Nanobody designs against an HTH iclR-type domain-containing protein

Target, HTH iclR-type domain-containing protein from Candidatus Aenigmatarchaeota archaeon: MEKSKRPSFYKNTSENVLKIFDVLKKARDEDGSYLTVSEISRRSGLHRWTVSRTIDMYMSQFLDVVMPEELEHVGVKIKLVRLSDPGIKKDAVLRSIRIKI

Starting nanobody binder, numbered sequentially along the chain: QVQLQESGGGLVQPGGSLRLSCAASGSLSSNNIIGWYRQAPGKQREQVATIVASDLAIYADSVKGRFTISRDNAKNTVYLQMNSLKPEDTAVYYCNAKLIRGGKIQNKSWGQGTQVTVSS

The predicted pose of the binder on its target:
Amino acid sequence: MEKSKRPSFYKNTSENVLKIFDVLKKARDEDGSYLTVSEISRRSGLHRWTVSRTIDMYMSQFLDVVMPEELEHVGVKIKLVRLSDPGIKKDAVLRSIRIKI
Amino acid sequence: QVQLQESGGGLVQPGGSLRLSCAASGSLSSNNIIGWYRQAPGKQREQVATIVASDLAIYADSVKGRFTISRDNAKNTVYLQMNSLKPEDTAVYYCNAKLIRGGKIQNKSWGQGTQVTVSS
């Protein structure tokens, strides 16, 4: 028997997606910048775990994600993120998180 | 491919300061990973300071608290402020730029290097 998600879970996830999208959209429009997960966390007010998880689970198809291997030798793992296309609309992203159960 | 030109090296006494500059021939943005590396005679080139994305700075442990990397996007220039210099900081310092394009790191550029000598 499949378990449906509660309304509060959908509201929280949608809020997180919107906060992250707004940060990424603004940066993309200003100068095409990639942002670290830490910088997205700072600008959105979301915890770093929430940002990384939300991106990976719900937004990855709309994003360019880069992990610079050359910085791993100094003990730093960095994920760089931006919207893959400046024309992506938030409504398209929100629709993609709809769950078919 | 962007061209890089370092300047600001020289001879300095222990405890002194130098400011290195790395001027780029093309536009630098937060899409570049820009850093300073150094190589002393007989040693491998090592990372000194790297600036990533929107000003995340990453330093080698040996220079933390003494060196500061910064960028001026309007001038297409990256700086390394080196304070409290020690003889072990003696090396050729190189600027390096990588470009993030299409979700991947592409196109590496190295400058020609600038000598920093710290001796009494």

Every structure and every shift in binding described here is computed, not measured.

1. Should the binder take threonine in place of Ile33, alanine in place of Ser54 and methionine in place of Leu56, recognition of the target is predicted to deteriorate. Neither design yields a reliable complex, so contacts cannot explain these CDR1 and CDR2 swaps. The starting design remains the incumbent.

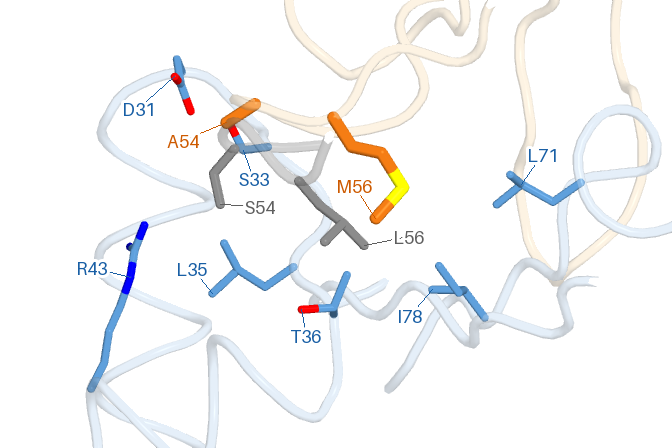
Methionine in place of Leu56 and alanine in place of Ser54, with old side chains gray, new ones orange and target residues, including Thr36 and Ile78, blue. The close-ups each come from a single predicted structure, whose polar contacts are dashed; the text goes by what most predictions agree on, which may be fewer bonds.

2. Once it has valine in place of Ser30 and serine in place of Gly103, the binder is expected to grip more tightly than the incumbent. A credible complex emerges: Val30 in CDR1 rests against target Asp31 and Ser33, while Ser103 in CDR3 hydrogen-bonds to the backbone of target Val65. Either swap could be responsible, and both carry forward.

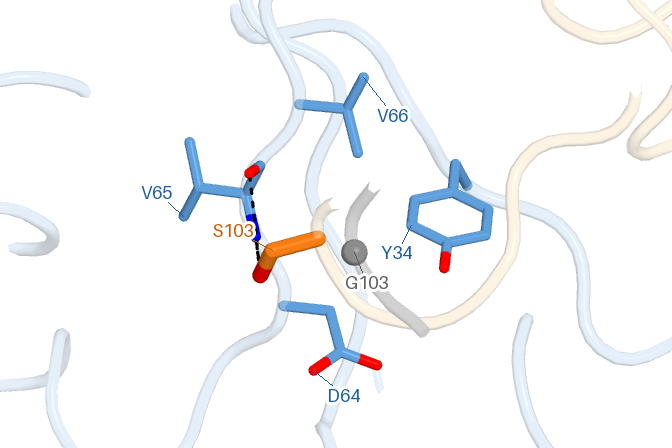
Serine in place of Gly103, with target Tyr34, Asp64, Val65 and Val66.

3. With serine in place of Ile58, histidine in place of Gly102 and tyrosine in place of Ile105, predicted binding gets much worse. In the incumbent, Ile58 in CDR2 meets target Leu71, Val76 and Ile78. In CDR3, the Gly102 backbone hydrogen-bonds to target Tyr34, and Ile105 touches target Val66 and Pro68. The variant cannot be placed reliably and is dropped; disturbed nonpolar packing may contribute.

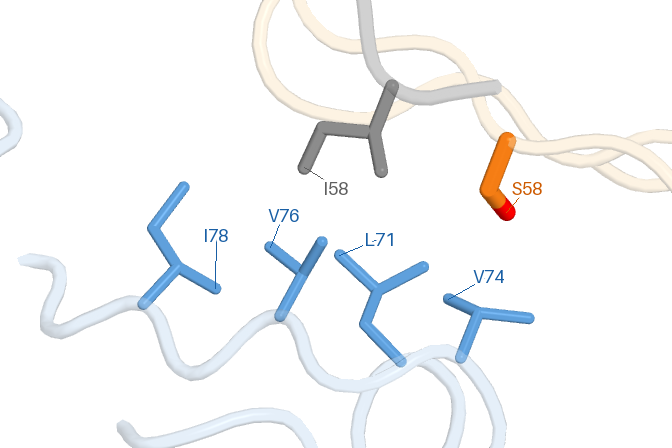
Serine in place of Ile58, with target Leu71, Val74, Val76 and Ile78.

4. Alanine in place of Ile100 is predicted to be strongly affinity-reducing. This CDR3 isoleucine lies against target Tyr34 and Val66, and trimming it leaves no dependable complex. The incumbent, which stays, appears to rely on that hydrophobic contact.

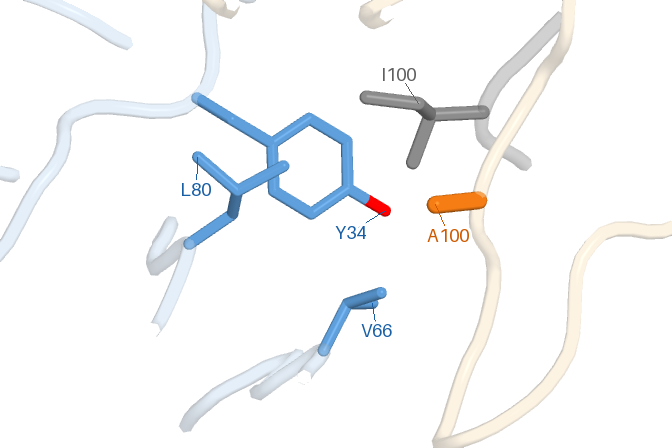
Alanine in place of Ile100, with target Tyr34, Val66 and Leu80.

5. The mutant with tyrosine in place of Ala53 and valine in place of Gly102 is expected to bind far less avidly than the incumbent. Ala53 in CDR2 only grazes target Tyr34 and Leu80, and the Gly102 backbone bonds to that same tyrosine. Larger residues may crowd it, though no trustworthy complex shows this. Neither swap is kept.

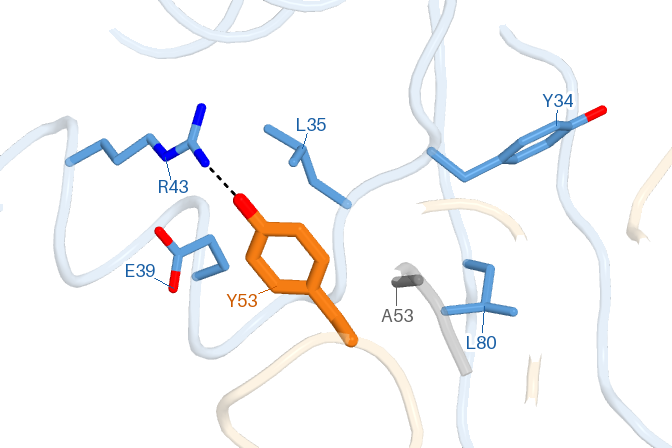
Tyrosine in place of Ala53, with target residues including Tyr34, Glu39 and Leu80.

6. Should CDR3 take histidine in place of Lys98 and tryptophan in place of Ile100, modelled recognition deteriorates sharply. Histidine, mostly uncharged, is unlikely to preserve the lysine's salt bridge to target Glu70, and tryptophan may be too bulky beside target Tyr34 and Val66. The variant's position on the target is uncertain, and the incumbent stands.

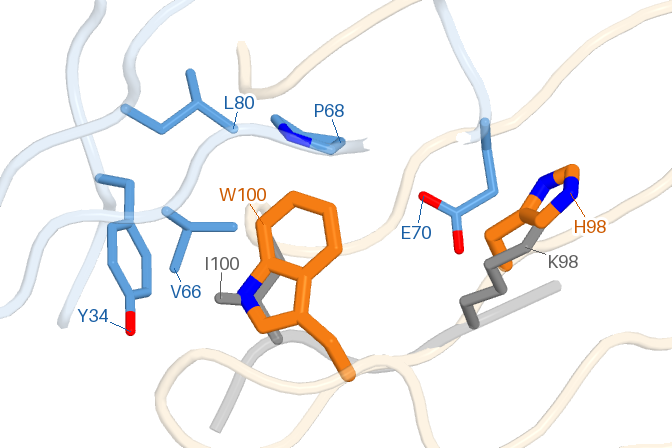
Tryptophan in place of Ile100 and histidine in place of Lys98, with target residues including Tyr34, Val66 and Glu70.

7. Once given proline in place of Ala53, arginine in place of Lys98 and alanine in place of Ile100, the binder is predicted to grip more tightly than the incumbent. Pro53 sits against target Tyr34 and Leu80, Arg98 keeps the bridge to target Glu70, and Ala100 touches target Tyr34 but not Val66. Binder Asn31 gains contact with target Ser33 and a hydrogen bond to the Tyr34 backbone, while binder Ile33 reaches target Leu80. Since Ala100 alone is costly in design 4, one or both companions apparently compensate. All three carry forward.

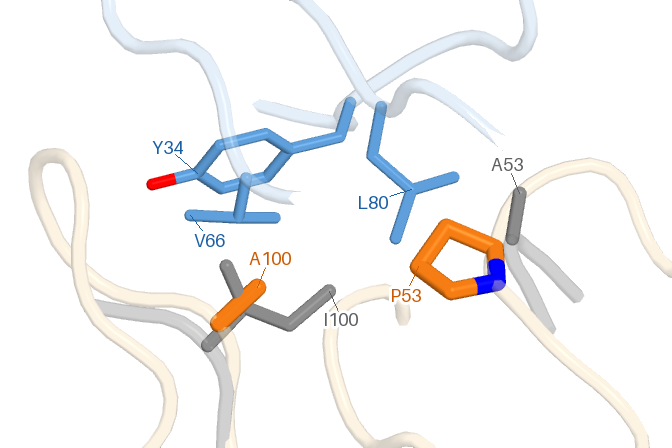
Alanine in place of Ile100 and proline in place of Ala53, with target Tyr34, Val66 and Leu80.

8. When it comes to leucine in place of Val30 and glutamate in place of Gly102, computed binding gets much worse. Leu30 retains target Asp31 but loses Ser33. Binder positions 101 and 102 lose their backbone bonds to target Tyr34, Ile105 leaves target Val66 and Pro68, and Arg101 approaches the similarly charged target Arg82. CDR3 may need glycine's flexibility to seat itself. Both swaps are discarded.

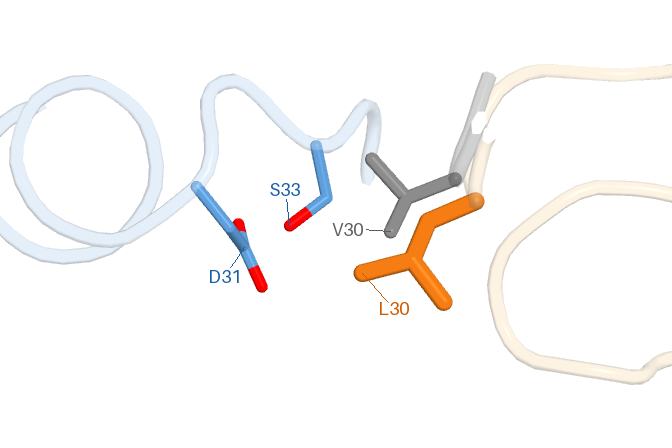
Leucine in place of Val30, with target Asp31 and Ser33.

9. Valine in place of Ile58 with isoleucine in place of Ala100 is predicted to be roughly affinity-neutral. Val58 keeps target Leu71 and Ile78 and adds Val74, while Ile100 extends from target Tyr34 to Val66 and Leu80. However, binder Ile33 loses target Leu80, and Arg101 loses its bond to target Tyr34. Gains and losses may cancel, and the incumbent stays.

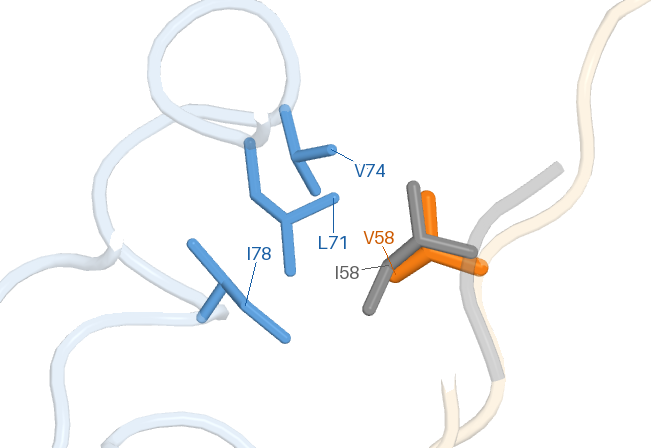
Valine in place of Ile58, with target Leu71, Val74 and Ile78.

10. The mutant with phenylalanine in place of Ser103 is expected to bind less avidly than the incumbent. Serine skims the target strand from Leu63 to Val66, whereas phenylalanine finds no lasting partner. Binder Arg101 gains a salt bridge to target Asp64 and a bond to the Val65 backbone, but both CDR3 backbone bonds to target Tyr34 disappear, and Ile105 leaves target Val66. The ring seems to displace the loop and is not kept.

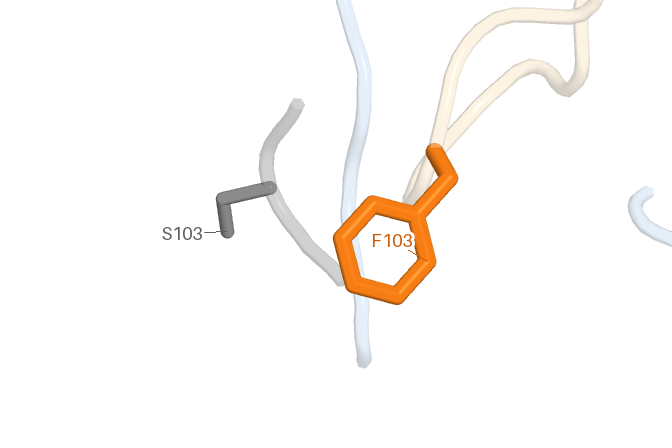
Phenylalanine in place of Ser103, with the old binder superposed on the new pose.

11. Should CDR3 take aspartate in place of Lys108, recognition is predicted to improve. Neither residue consistently touches the target, but binder framework Tyr37 gains a hydrogen bond to target Glu70, and Ile58 gains target Val74. The charge reversal presumably acts indirectly, by a route the contacts do not reveal. This design becomes the incumbent.

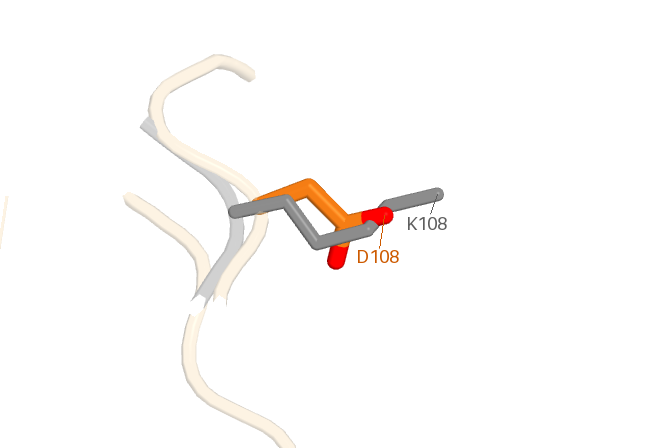
Aspartate in place of Lys108, with no target residue near enough to draw.

12. Once it carries lysine in place of Ser54 and serine in place of Ile58, the binder is expected to grip far more loosely than the incumbent. Ser54 bonds to the backbone of target Thr36 and touches Glu39; lysine instead brings positive charge near target Arg43. Ser58 meets only target Val76, giving up Leu71, Val74 and Ile78. Repulsion and lost hydrophobic burial are both plausible causes, and neither swap survives.

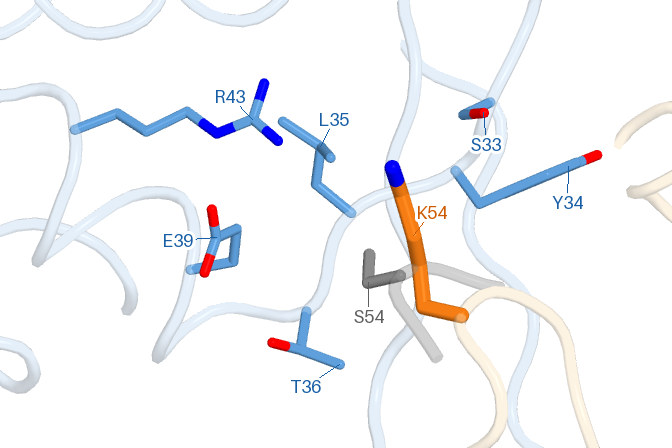
Lysine in place of Ser54, with target residues including Thr36, Glu39 and Arg43.

13. With valine in place of Ile33, leucine in place of Val52 and glycine in place of Ser103, predicted binding gets much worse. The incumbent's Ile33 and Val52 both touch target Leu80, and Val52 also meets target Ile78. Exact shape may matter here, or glycine may loosen CDR3; without a reliable complex, the cause is unresolved. The incumbent holds.

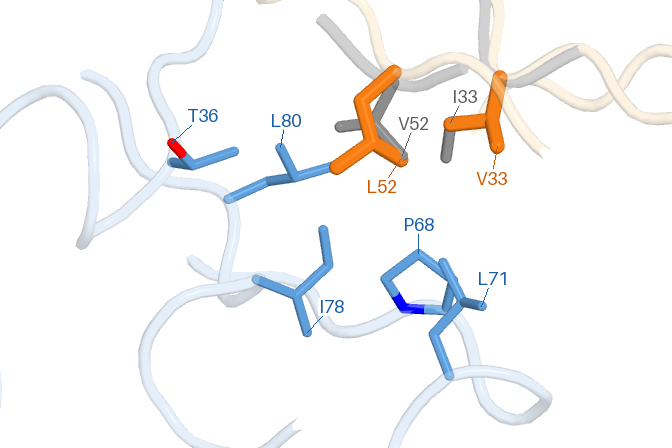
Leucine in place of Val52 and valine in place of Ile33, superposed on the earlier pose, with target residues including Ile78 and Leu80.

14. Serine in place of Val30, arginine in place of Ile58 and leucine in place of Arg101 are together computed to be strongly affinity-reducing. The incumbent's Val30 touches target Ser33, and its Arg101 backbone bonds to target Tyr34. Arg58 would bring charge to the target's nonpolar Leu71, Val74 and Ile78, a likely mismatch. No convincing complex forms, and the design is dropped.

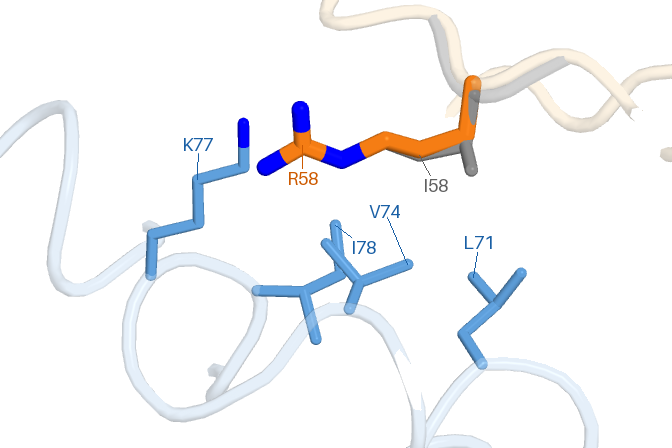
Arginine in place of Ile58, superposed on the earlier pose, with target Leu71, Val74, Lys77 and Ile78.

15. The mutant with arginine in place of Asn31 and threonine in place of Pro53 is predicted to bind far less avidly than the incumbent. Asn31 hydrogen-bonds to the target backbone at Gly32 and Tyr34, a geometry the longer arginine probably cannot copy. Threonine may also fit target Tyr34 and Leu80 less snugly than proline. The variant has no dependable placement and is set aside.

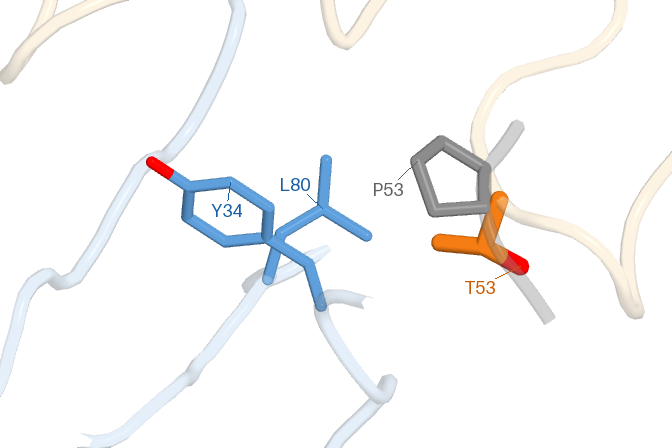
Threonine in place of Pro53, with target Tyr34 and Leu80.

16. Should the binder take leucine in place of Ile58, glutamine in place of Arg98 and glutamine in place of Ile105, modelled recognition deteriorates sharply. Leu58 retains only target Ile78, and Gln105 loses target Val66 and Pro68. Gln98 exchanges the bridge to target Glu70 for a bond to the Glu69 backbone. Binder Arg45 now pairs with Glu70, but binder Asp108 brings like charge close, and Tyr37 and Ser54 lose their hydrogen bonds to the target. The interface appears to shift, and the incumbent stays.

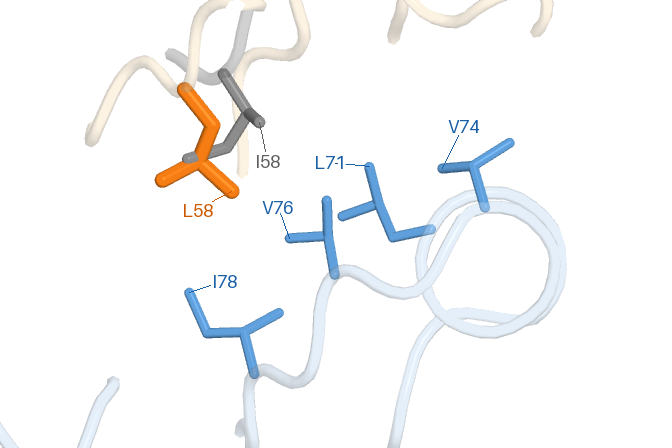
Leucine in place of Ile58, with target Leu71, Val74, Val76 and Ile78.

Design 11 is the best overall and is predicted to bind far better than the start. Its swaps leave it with Val30, Pro53, Arg98, Ala100, Ser103 and Asp108.

Final sequence: QVQLQESGGGLVQPGGSLRLSCAASGSLSVNNIIGWYRQAPGKQREQVATIVPSDLAIYADSVKGRFTISRDNAKNTVYLQMNSLKPEDTAVYYCNARLARGSKIQNDSWGQGTQVTVSS

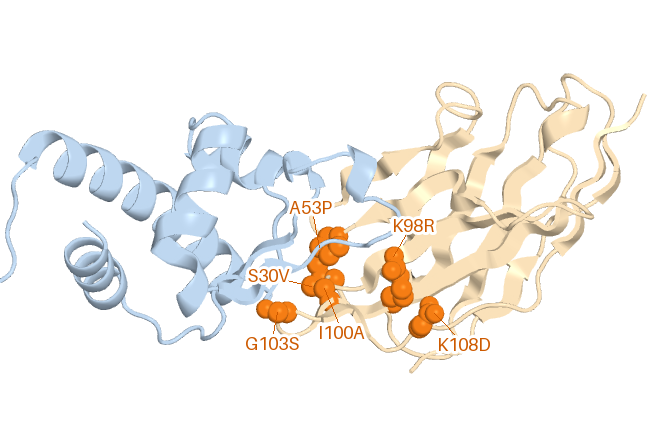
The final complex, with the target pale blue, the binder pale orange and side chains that differ from the start as orange spheres.

The predictions favor a binder that surrounds target Tyr34, using Asn31 for hydrogen bonds, compact Pro53 and Ala100 for packing, and the backbones of Arg101 and Gly102 for further bonds. Alanine at binder position 100 does well only alongside Pro53 and Arg98, and isoleucine also appears acceptable. Aliphatic binder residues cover much of the rest: Val30 on target Ser33, Ile33 and Val52 on target Leu80, Leu56 on target Ile78, Ile105 on target Val66 and Pro68, and isoleucine or perhaps valine at 58 on target Leu71, Val74 and Ile78. Target Glu70 is served by a positive residue at binder position 98 and by binder Tyr37. The models also favor small polar residues at binder positions 54 and 103, and aspartate over lysine at 108.

The predictions argue against phenylalanine at binder position 103. Less certainly, because these swaps occur only in combination, they also discourage replacing Gly102 or Asn31, removing the charge at 98, and placing large aromatics at 53 or 100, positive charge at 54, or polar and charged side chains at 58.